Minibinder designs against a Thermococcus PIN domain protein

The binder covered a surface formed by two helices of the target and the loops and strands beside them, where exposed hydrophobic side chains lay among charged ones. The target was a putative nucleic acid-binding protein from Thermococcus that contains a PIN domain.

Target sequence: MIVIDASVLAKYVLIEPGWEEVEKLLMGDAVSLDYALAEVSNALWKHHVLYGEISREEFERRSKVIDFLPNVILLEDGTNYLTEAGKIAVEHRIPIYDALYIAQALKYGKLATADEKQGKIAEKLGVEVVYL

Starting design, a 91-residue minibinder: SDAYVIRVPGFIIFLFKITSGGSSYQRVHVSQVAEDISDEYFDAVLQLAAELLEAFKKGDAKVYEVLRKTGIPILEVEEIATYEEFEKKYQ

Backbone model:
Amino acid sequence: MIVIDASVLAKYVLIEPGWEEVEKLLMGDAVSLDYALAEVSNALWKHHVLYGEISREEFERRSKVIDFLPNVILLEDGTNYLTEAGKIAVEHRIPIYDALYIAQALKYGKLATADEKQGKIAEKLGVEVVYL
Amino acid sequence: SDAYVIRVPGFIIFLFKITSGGSSYQRVHVSQVAEDISDEYFDAVLQLAAELLEAFKKGDAKVYEVLRKTGIPILEVEEIATYEEFEKKYQ
């Protein structure tokens, strides 16, 4: 299994450069957290409300893609990783939300991320990282 | 069958079974291959895909039952015996 963090899922939902590679990961043995749905929803909201980059119709259609994601990828309960994530967050001085995906990736051994800082922390902890 | 590739107007629906860590689970992926898809048709395809996923968990006969009952034109159904064949062909 490969852990897909919110940054990578957002590329897919927002059709950002590299989304085709994320599609390939989603057709394989991919896992993420239930928290990712909220994070990607917030990214979509920003692109409509704050940035004005997508129309309301596009926002609504891509929201349906987010709602469909539980059929596409295994989503684990993020509360299962809170204790380990807390240790990582304190040690590496990162937010808990980011540390949750690293904690999940310690279990599965692989992380896909679009965030270089997150990837470097995961690598230091012995996780194989795919950068998107 | 471990996978199905189902072609409808404007979309490809992939159903596949993955075995990982001694567990087996079914997934669906929907790929849009045409532009200018109405919201109503988009919703109908996602609903069909969700119904196909639930049917796939129950067996091949259930998959074909959903395909027969849908109002969406089914252009092609490809059955793939193993996930390894599916992975090789489509990944």

Nothing was measured at the bench; all structures and effects on binding were computed. Each design was made from, and compared with, the current lead, initially the starting design. Residues belong to the binder unless marked as the target's.

Design 1. A49E on the target: probable impairment, and a large one. A49, in the first helix, had rested against target F68. The variant could not be placed reliably, so its contacts were unknown, but a longer, charged side chain presumably suited that aromatic neighbour poorly.

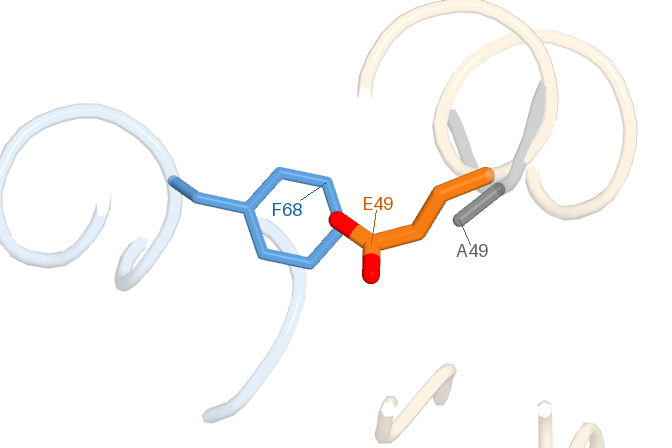
A49E overlaid on the earlier design's pose beside target F68, with the old side chain gray, the new one orange and target residues blue. In every panel, a dashed line is a polar contact in that particular model; some don't hold up in repeat predictions, and the text doesn't count them.

Design 2. I37E was predicted to reduce binding. The backbone of loop residue I37 had hydrogen-bonded to target R61. Glutamate only grazed that arginine despite its opposite charge, and a new hydrogen bond from Q32 to target R61 apparently did not compensate.

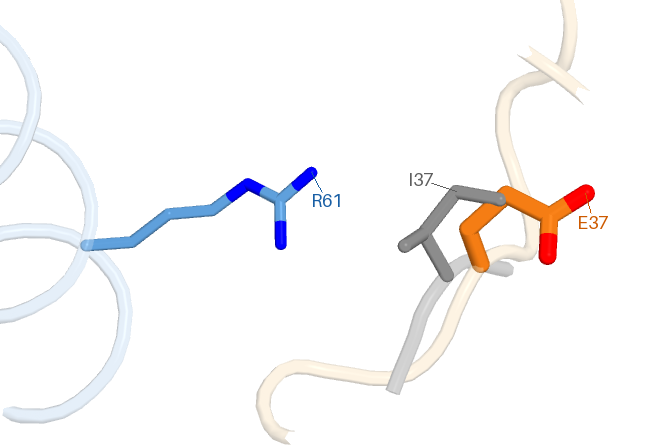
I37E with target R61.

Design 3. The L46V variant was dropped, as it was expected to bind far worse. L46, in the first helix, had leaned on target F68, and with valine no dependable binding position emerged. Valine is shorter and less comfortable in a helix, either of which may have mattered.

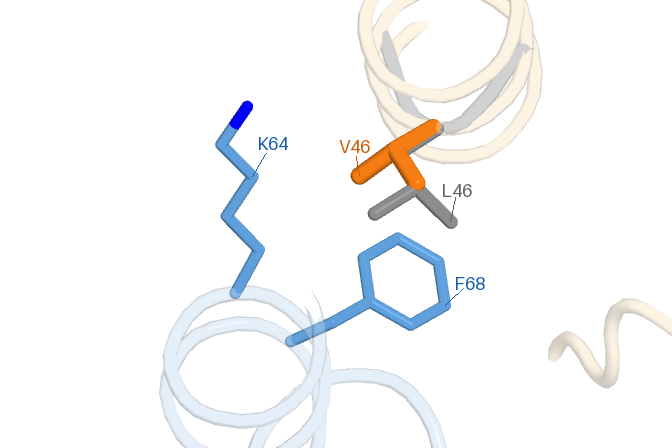
L46V overlaid on the earlier design's pose, with target K64 and F68.

Design 4. Predicted affinity following F16L turned out much higher, and this design became the current lead. Both side chains touched target M27 from the second strand. Y83 gained a hydrogen bond to that methionine's backbone, while R27 lost contact with target I73. The smaller leucine may have let the binder settle better around the methionine.

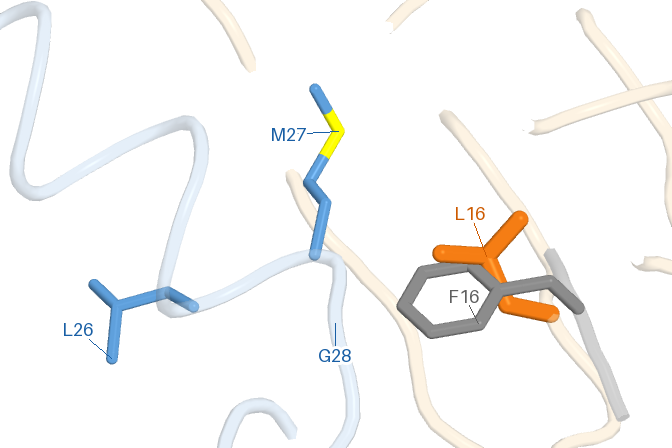
F16L with target L26, M27 and G28.

Design 5. For modelled binding, S20M with L53N was very harmful. In the second strand, S20's hydrogen bond to target D29 gave way to simple contact, and I18 lost touch with that aspartate. In the first helix, N53 hardly reached target N71, where leucine had fitted. Either substitution could have been responsible.

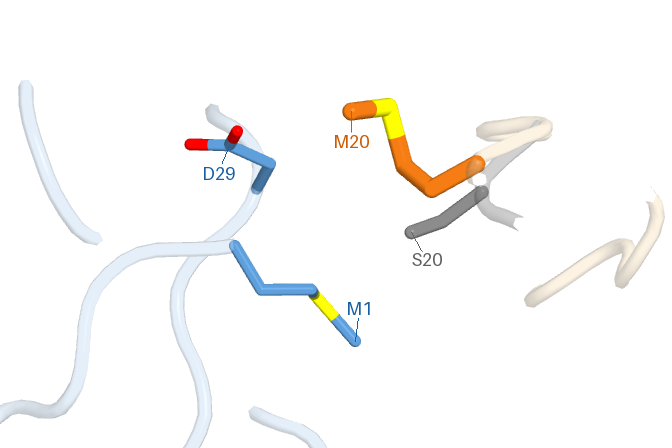
S20M with target M1 and D29.

Design 6. H29V with Q91L on the target: probable large improvement, and both were carried into the current lead. In the third strand, H29 had touched target Y12, E23 and M27 and hydrogen-bonded to the glutamate; valine lay against target E23, L26 and M27. At the C-terminus, Q91's hydrogen bonds to the backbone of target K24 and M27 became leucine packing against the same residues. F42 lost contact with target K64. Nonpolar contact seemed to suit this patch, though neither substitution could be credited alone.

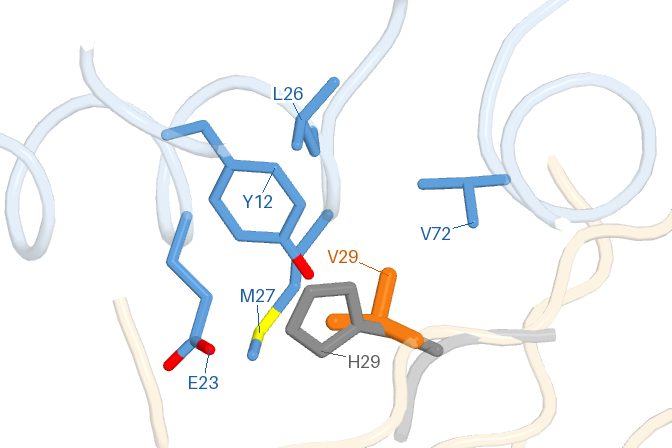
H29V with target Y12, E23, L26, M27 and V72.

Design 7. S31H was predicted to do essentially nothing to binding, and was not kept. Histidine preserved this third-strand position's hydrogen bond to target E23 and added packing against target W19 and E23, while F42 regained target K64. The extra contact brought no evident benefit.

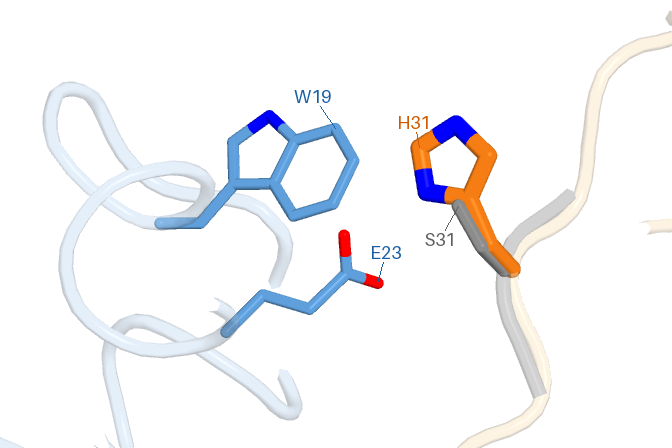
S31H with target W19 and E23.

Design 8. The I18E and F42L variant was dropped, with far weaker binding predicted. I18, in the second strand, had covered target G28 and D29. Glutamate bonded to the backbone of target D29 but brought like charges together, and S20 lost its bond to that residue. In the first helix, L42 kept target R61 but not V65. Contacts from V29 to target E23 and S38 to target R61 also went. Repulsion and reduced packing were both plausible causes.

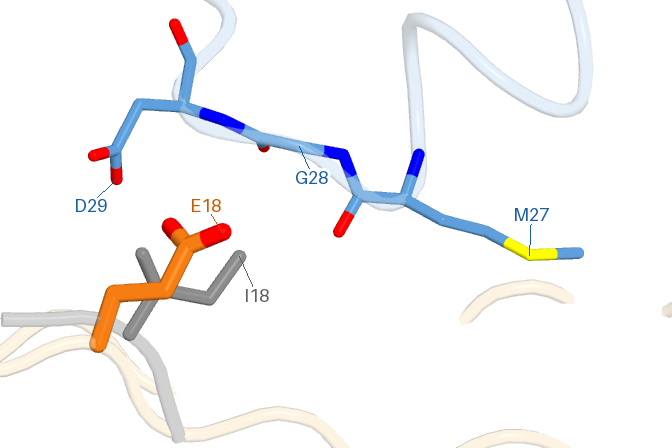
I18E with target M27, G28 and D29.

Design 9. Computed affinity following V29K turned out much lower. Lysine formed a salt bridge with target E23 and a hydrogen bond to target Y12, but gave up valine's contact with target L26, and L46 parted from target K64. The new bonds probably did not repay the cost of drawing a charge out of water into a partly hydrophobic site.

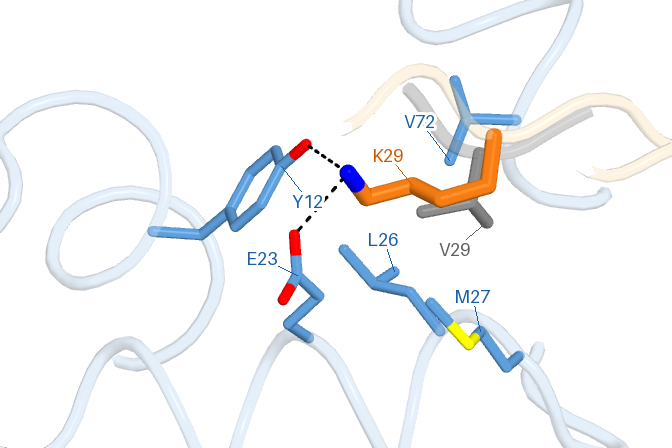
V29K with target Y12, E23, L26, M27 and V72.

Design 10. For predicted binding, F14R was inconsequential, and phenylalanine stayed. Arginine still met target M27 from the second strand, perhaps using its aliphatic stem in place of the ring, although V29 lost contact with target L26.

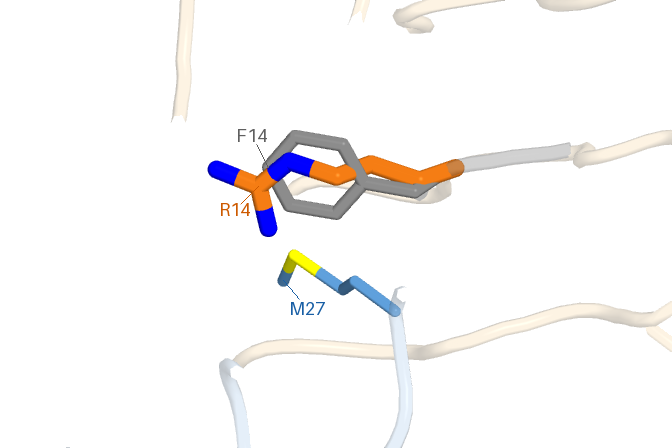
F14R with target M27.

Design 11. L53F on the target: probable impairment. Leucine and phenylalanine both sat against target N71, so the contacts did not explain the result.

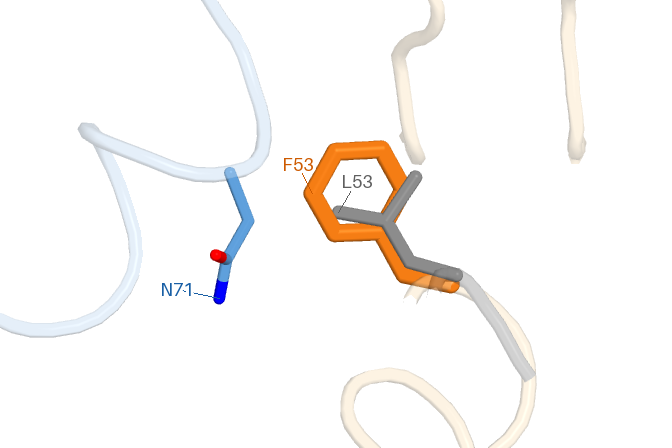
L53F with target N71.

Design 12. R27K was predicted to enhance binding, and joined the current lead. In the third strand, arginine had lain against target V72 and I73. Lysine stayed against the valine and hydrogen-bonded to the backbone of target L26, G28 and V72, while Y25 lost target M1. Its compact ammonium group likely fitted among those carbonyls better than arginine's broad, flat end.

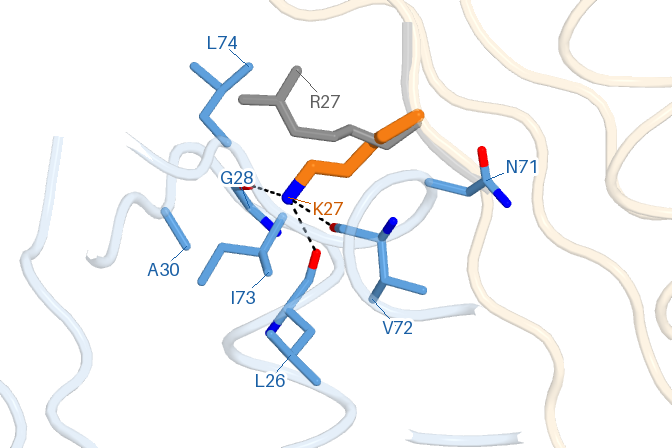
R27K with target L26, G28, A30, N71, V72, I73 and L74.

Design 13. The L46W and Y83I variant was set aside, as it was modelled to bind worse. Tryptophan kept target F68 but exchanged target K64 for V65. In the third helix, isoleucine lost tyrosine's bond to the backbone of target M27 and made no lasting contact. V30 gained a backbone hydrogen bond to target Y12, but V29, S38 and D43 each lost contact. Crowding at position 46, the missing hydroxyl or both may have been the cause.

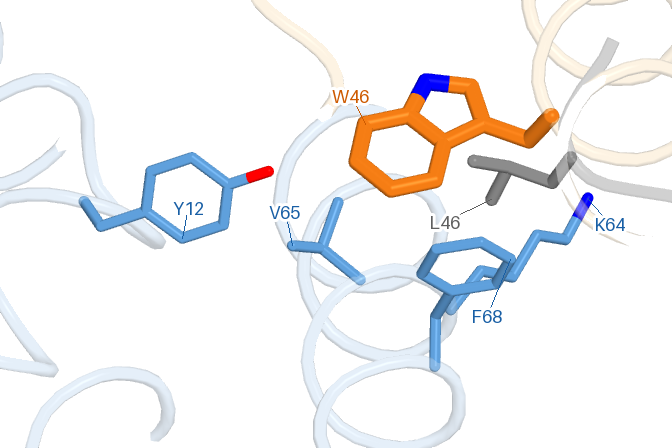
L46W with target Y12, K64, V65 and F68.

Design 14. Expected affinity following L16R with K27Q turned out much lower. R16 remained against target M27 and added bonds to the backbone of target L26 and M27. Q27 touched target V72 and I73 but made none of lysine's backbone bonds. Y25 regained target M1, and I18 lost target G28. Removing the ammonium group and putting a charge beside the methionine were both possible costs, which this design could not separate.

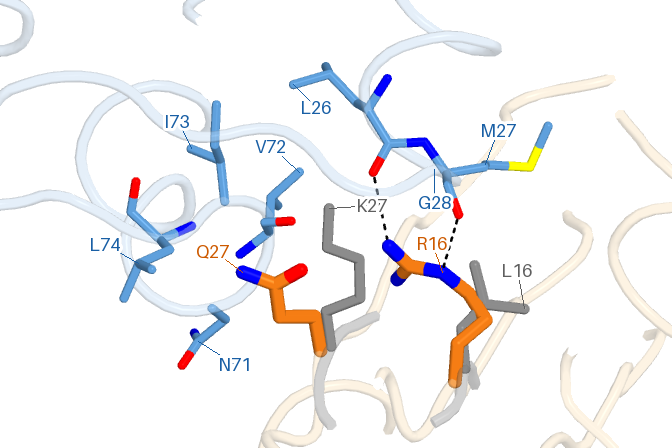
K27Q and L16R with target L26, M27, G28, N71, V72, I73 and L74.

Design 15. For computed binding, I18H made little difference, and it was not carried forward. Histidine still covered target G28 and D29 and added hydrogen bonds to the backbone of target M27 and G28. Y25 moved its packing from target L74 to D29, and S20 lost its bond to that aspartate. Gains and losses may have cancelled.

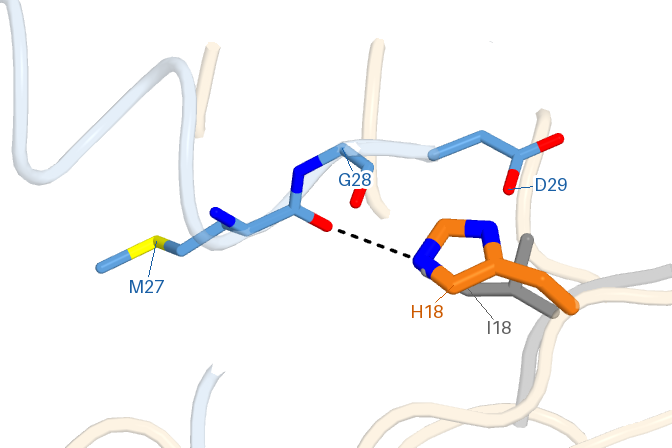
I18H with target M27, G28 and D29.

Design 16. L46P with A49V on the target: probable severe impairment. Proline lost leucine's hold on target K64 and F68, whereas V49 still touched the ring. K27, V29 and V30 lost packing against target V72, E23 and F68 respectively, and new contacts formed from V30 to target Y12 and from Q32 to target I15 and R62. Proline plausibly distorted the helix and shifted the interface, though valine may have contributed.

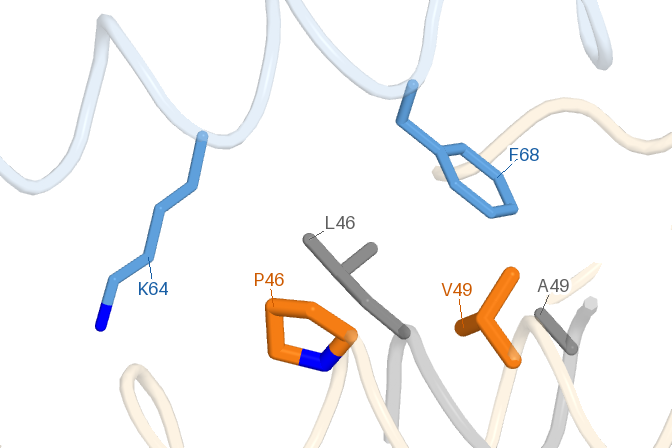
L46P and A49V with target K64 and F68.

Design 17. F42Y was predicted to leave binding about the same, and was not kept. The ring stayed on target R61 and traded target V65 for K64. Contacts from Y25 to target L74, S38 to target R61 and L46 to target K64 lapsed without evident cost. Either aromatic side chain seemed acceptable.

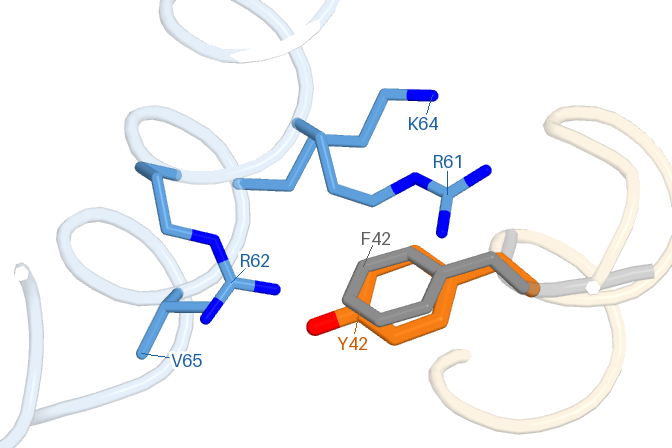
F42Y with target R61, R62, K64 and V65.

Design 18. The L16G variant was dropped, with weaker binding predicted. Leucine's contact with target M27 disappeared, as did that of Y25 with target L74. Together with the phenylalanine result, this suggested that position 16 needed a hydrophobic side chain of moderate size.

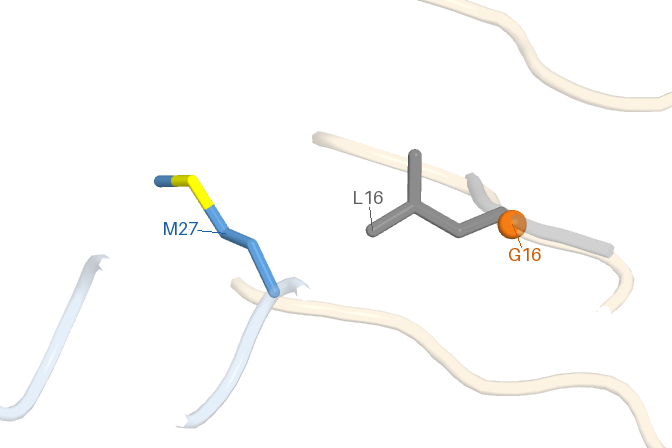
L16G with target M27.

The best overall was design 12, which carried F16L, R27K, H29V and Q91L. It was predicted to bind far better than the starting design, and its interface was modelled with confidence.

Final sequence: SDAYVIRVPGFIIFLLKITSGGSSYQKVVVSQVAEDISDEYFDAVLQLAAELLEAFKKGDAKVYEVLRKTGIPILEVEEIATYEEFEKKYL

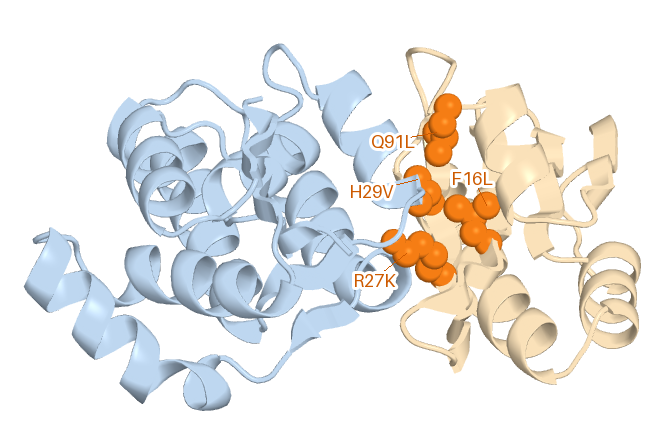
The whole final complex, with the target pale blue, the binder pale orange and the side chains that differ from the start as orange spheres.

The predictions favored a binder that surrounded target M27 and F68 with well-fitted, mostly nonpolar side chains. The methionine was met by F14, L16, V29, F86 and L91, with Y83 bonding to its backbone. Leucine was preferred at position 16 and valine over lysine at 29, while position 14 tolerated arginine. The target's phenylalanine was met by V28, V30, L46 and A49, and every design that altered the last two fared worse.

Among polar contacts, the predictions favored lysine at position 27, reaching the target's backbone carbonyls. The best design also retained a backbone pairing between V28 and target N71, hydrogen bonds from S20 to target D29 and S31 to target E23, and salt bridges from D39 to target R61 and D43 to target K64. Position 42 accepted phenylalanine or tyrosine, and positions 18 and 31 accepted histidine.

The predictions argued against glutamate at 37 or 49, lysine at 29, valine at 46, phenylalanine at 53 and glycine at 16. Proline in the first helix and an acid beside target D29 were also suspect, though each was tried only alongside another substitution. Added hydrogen bonds or salt bridges did not by themselves ensure stronger predicted binding.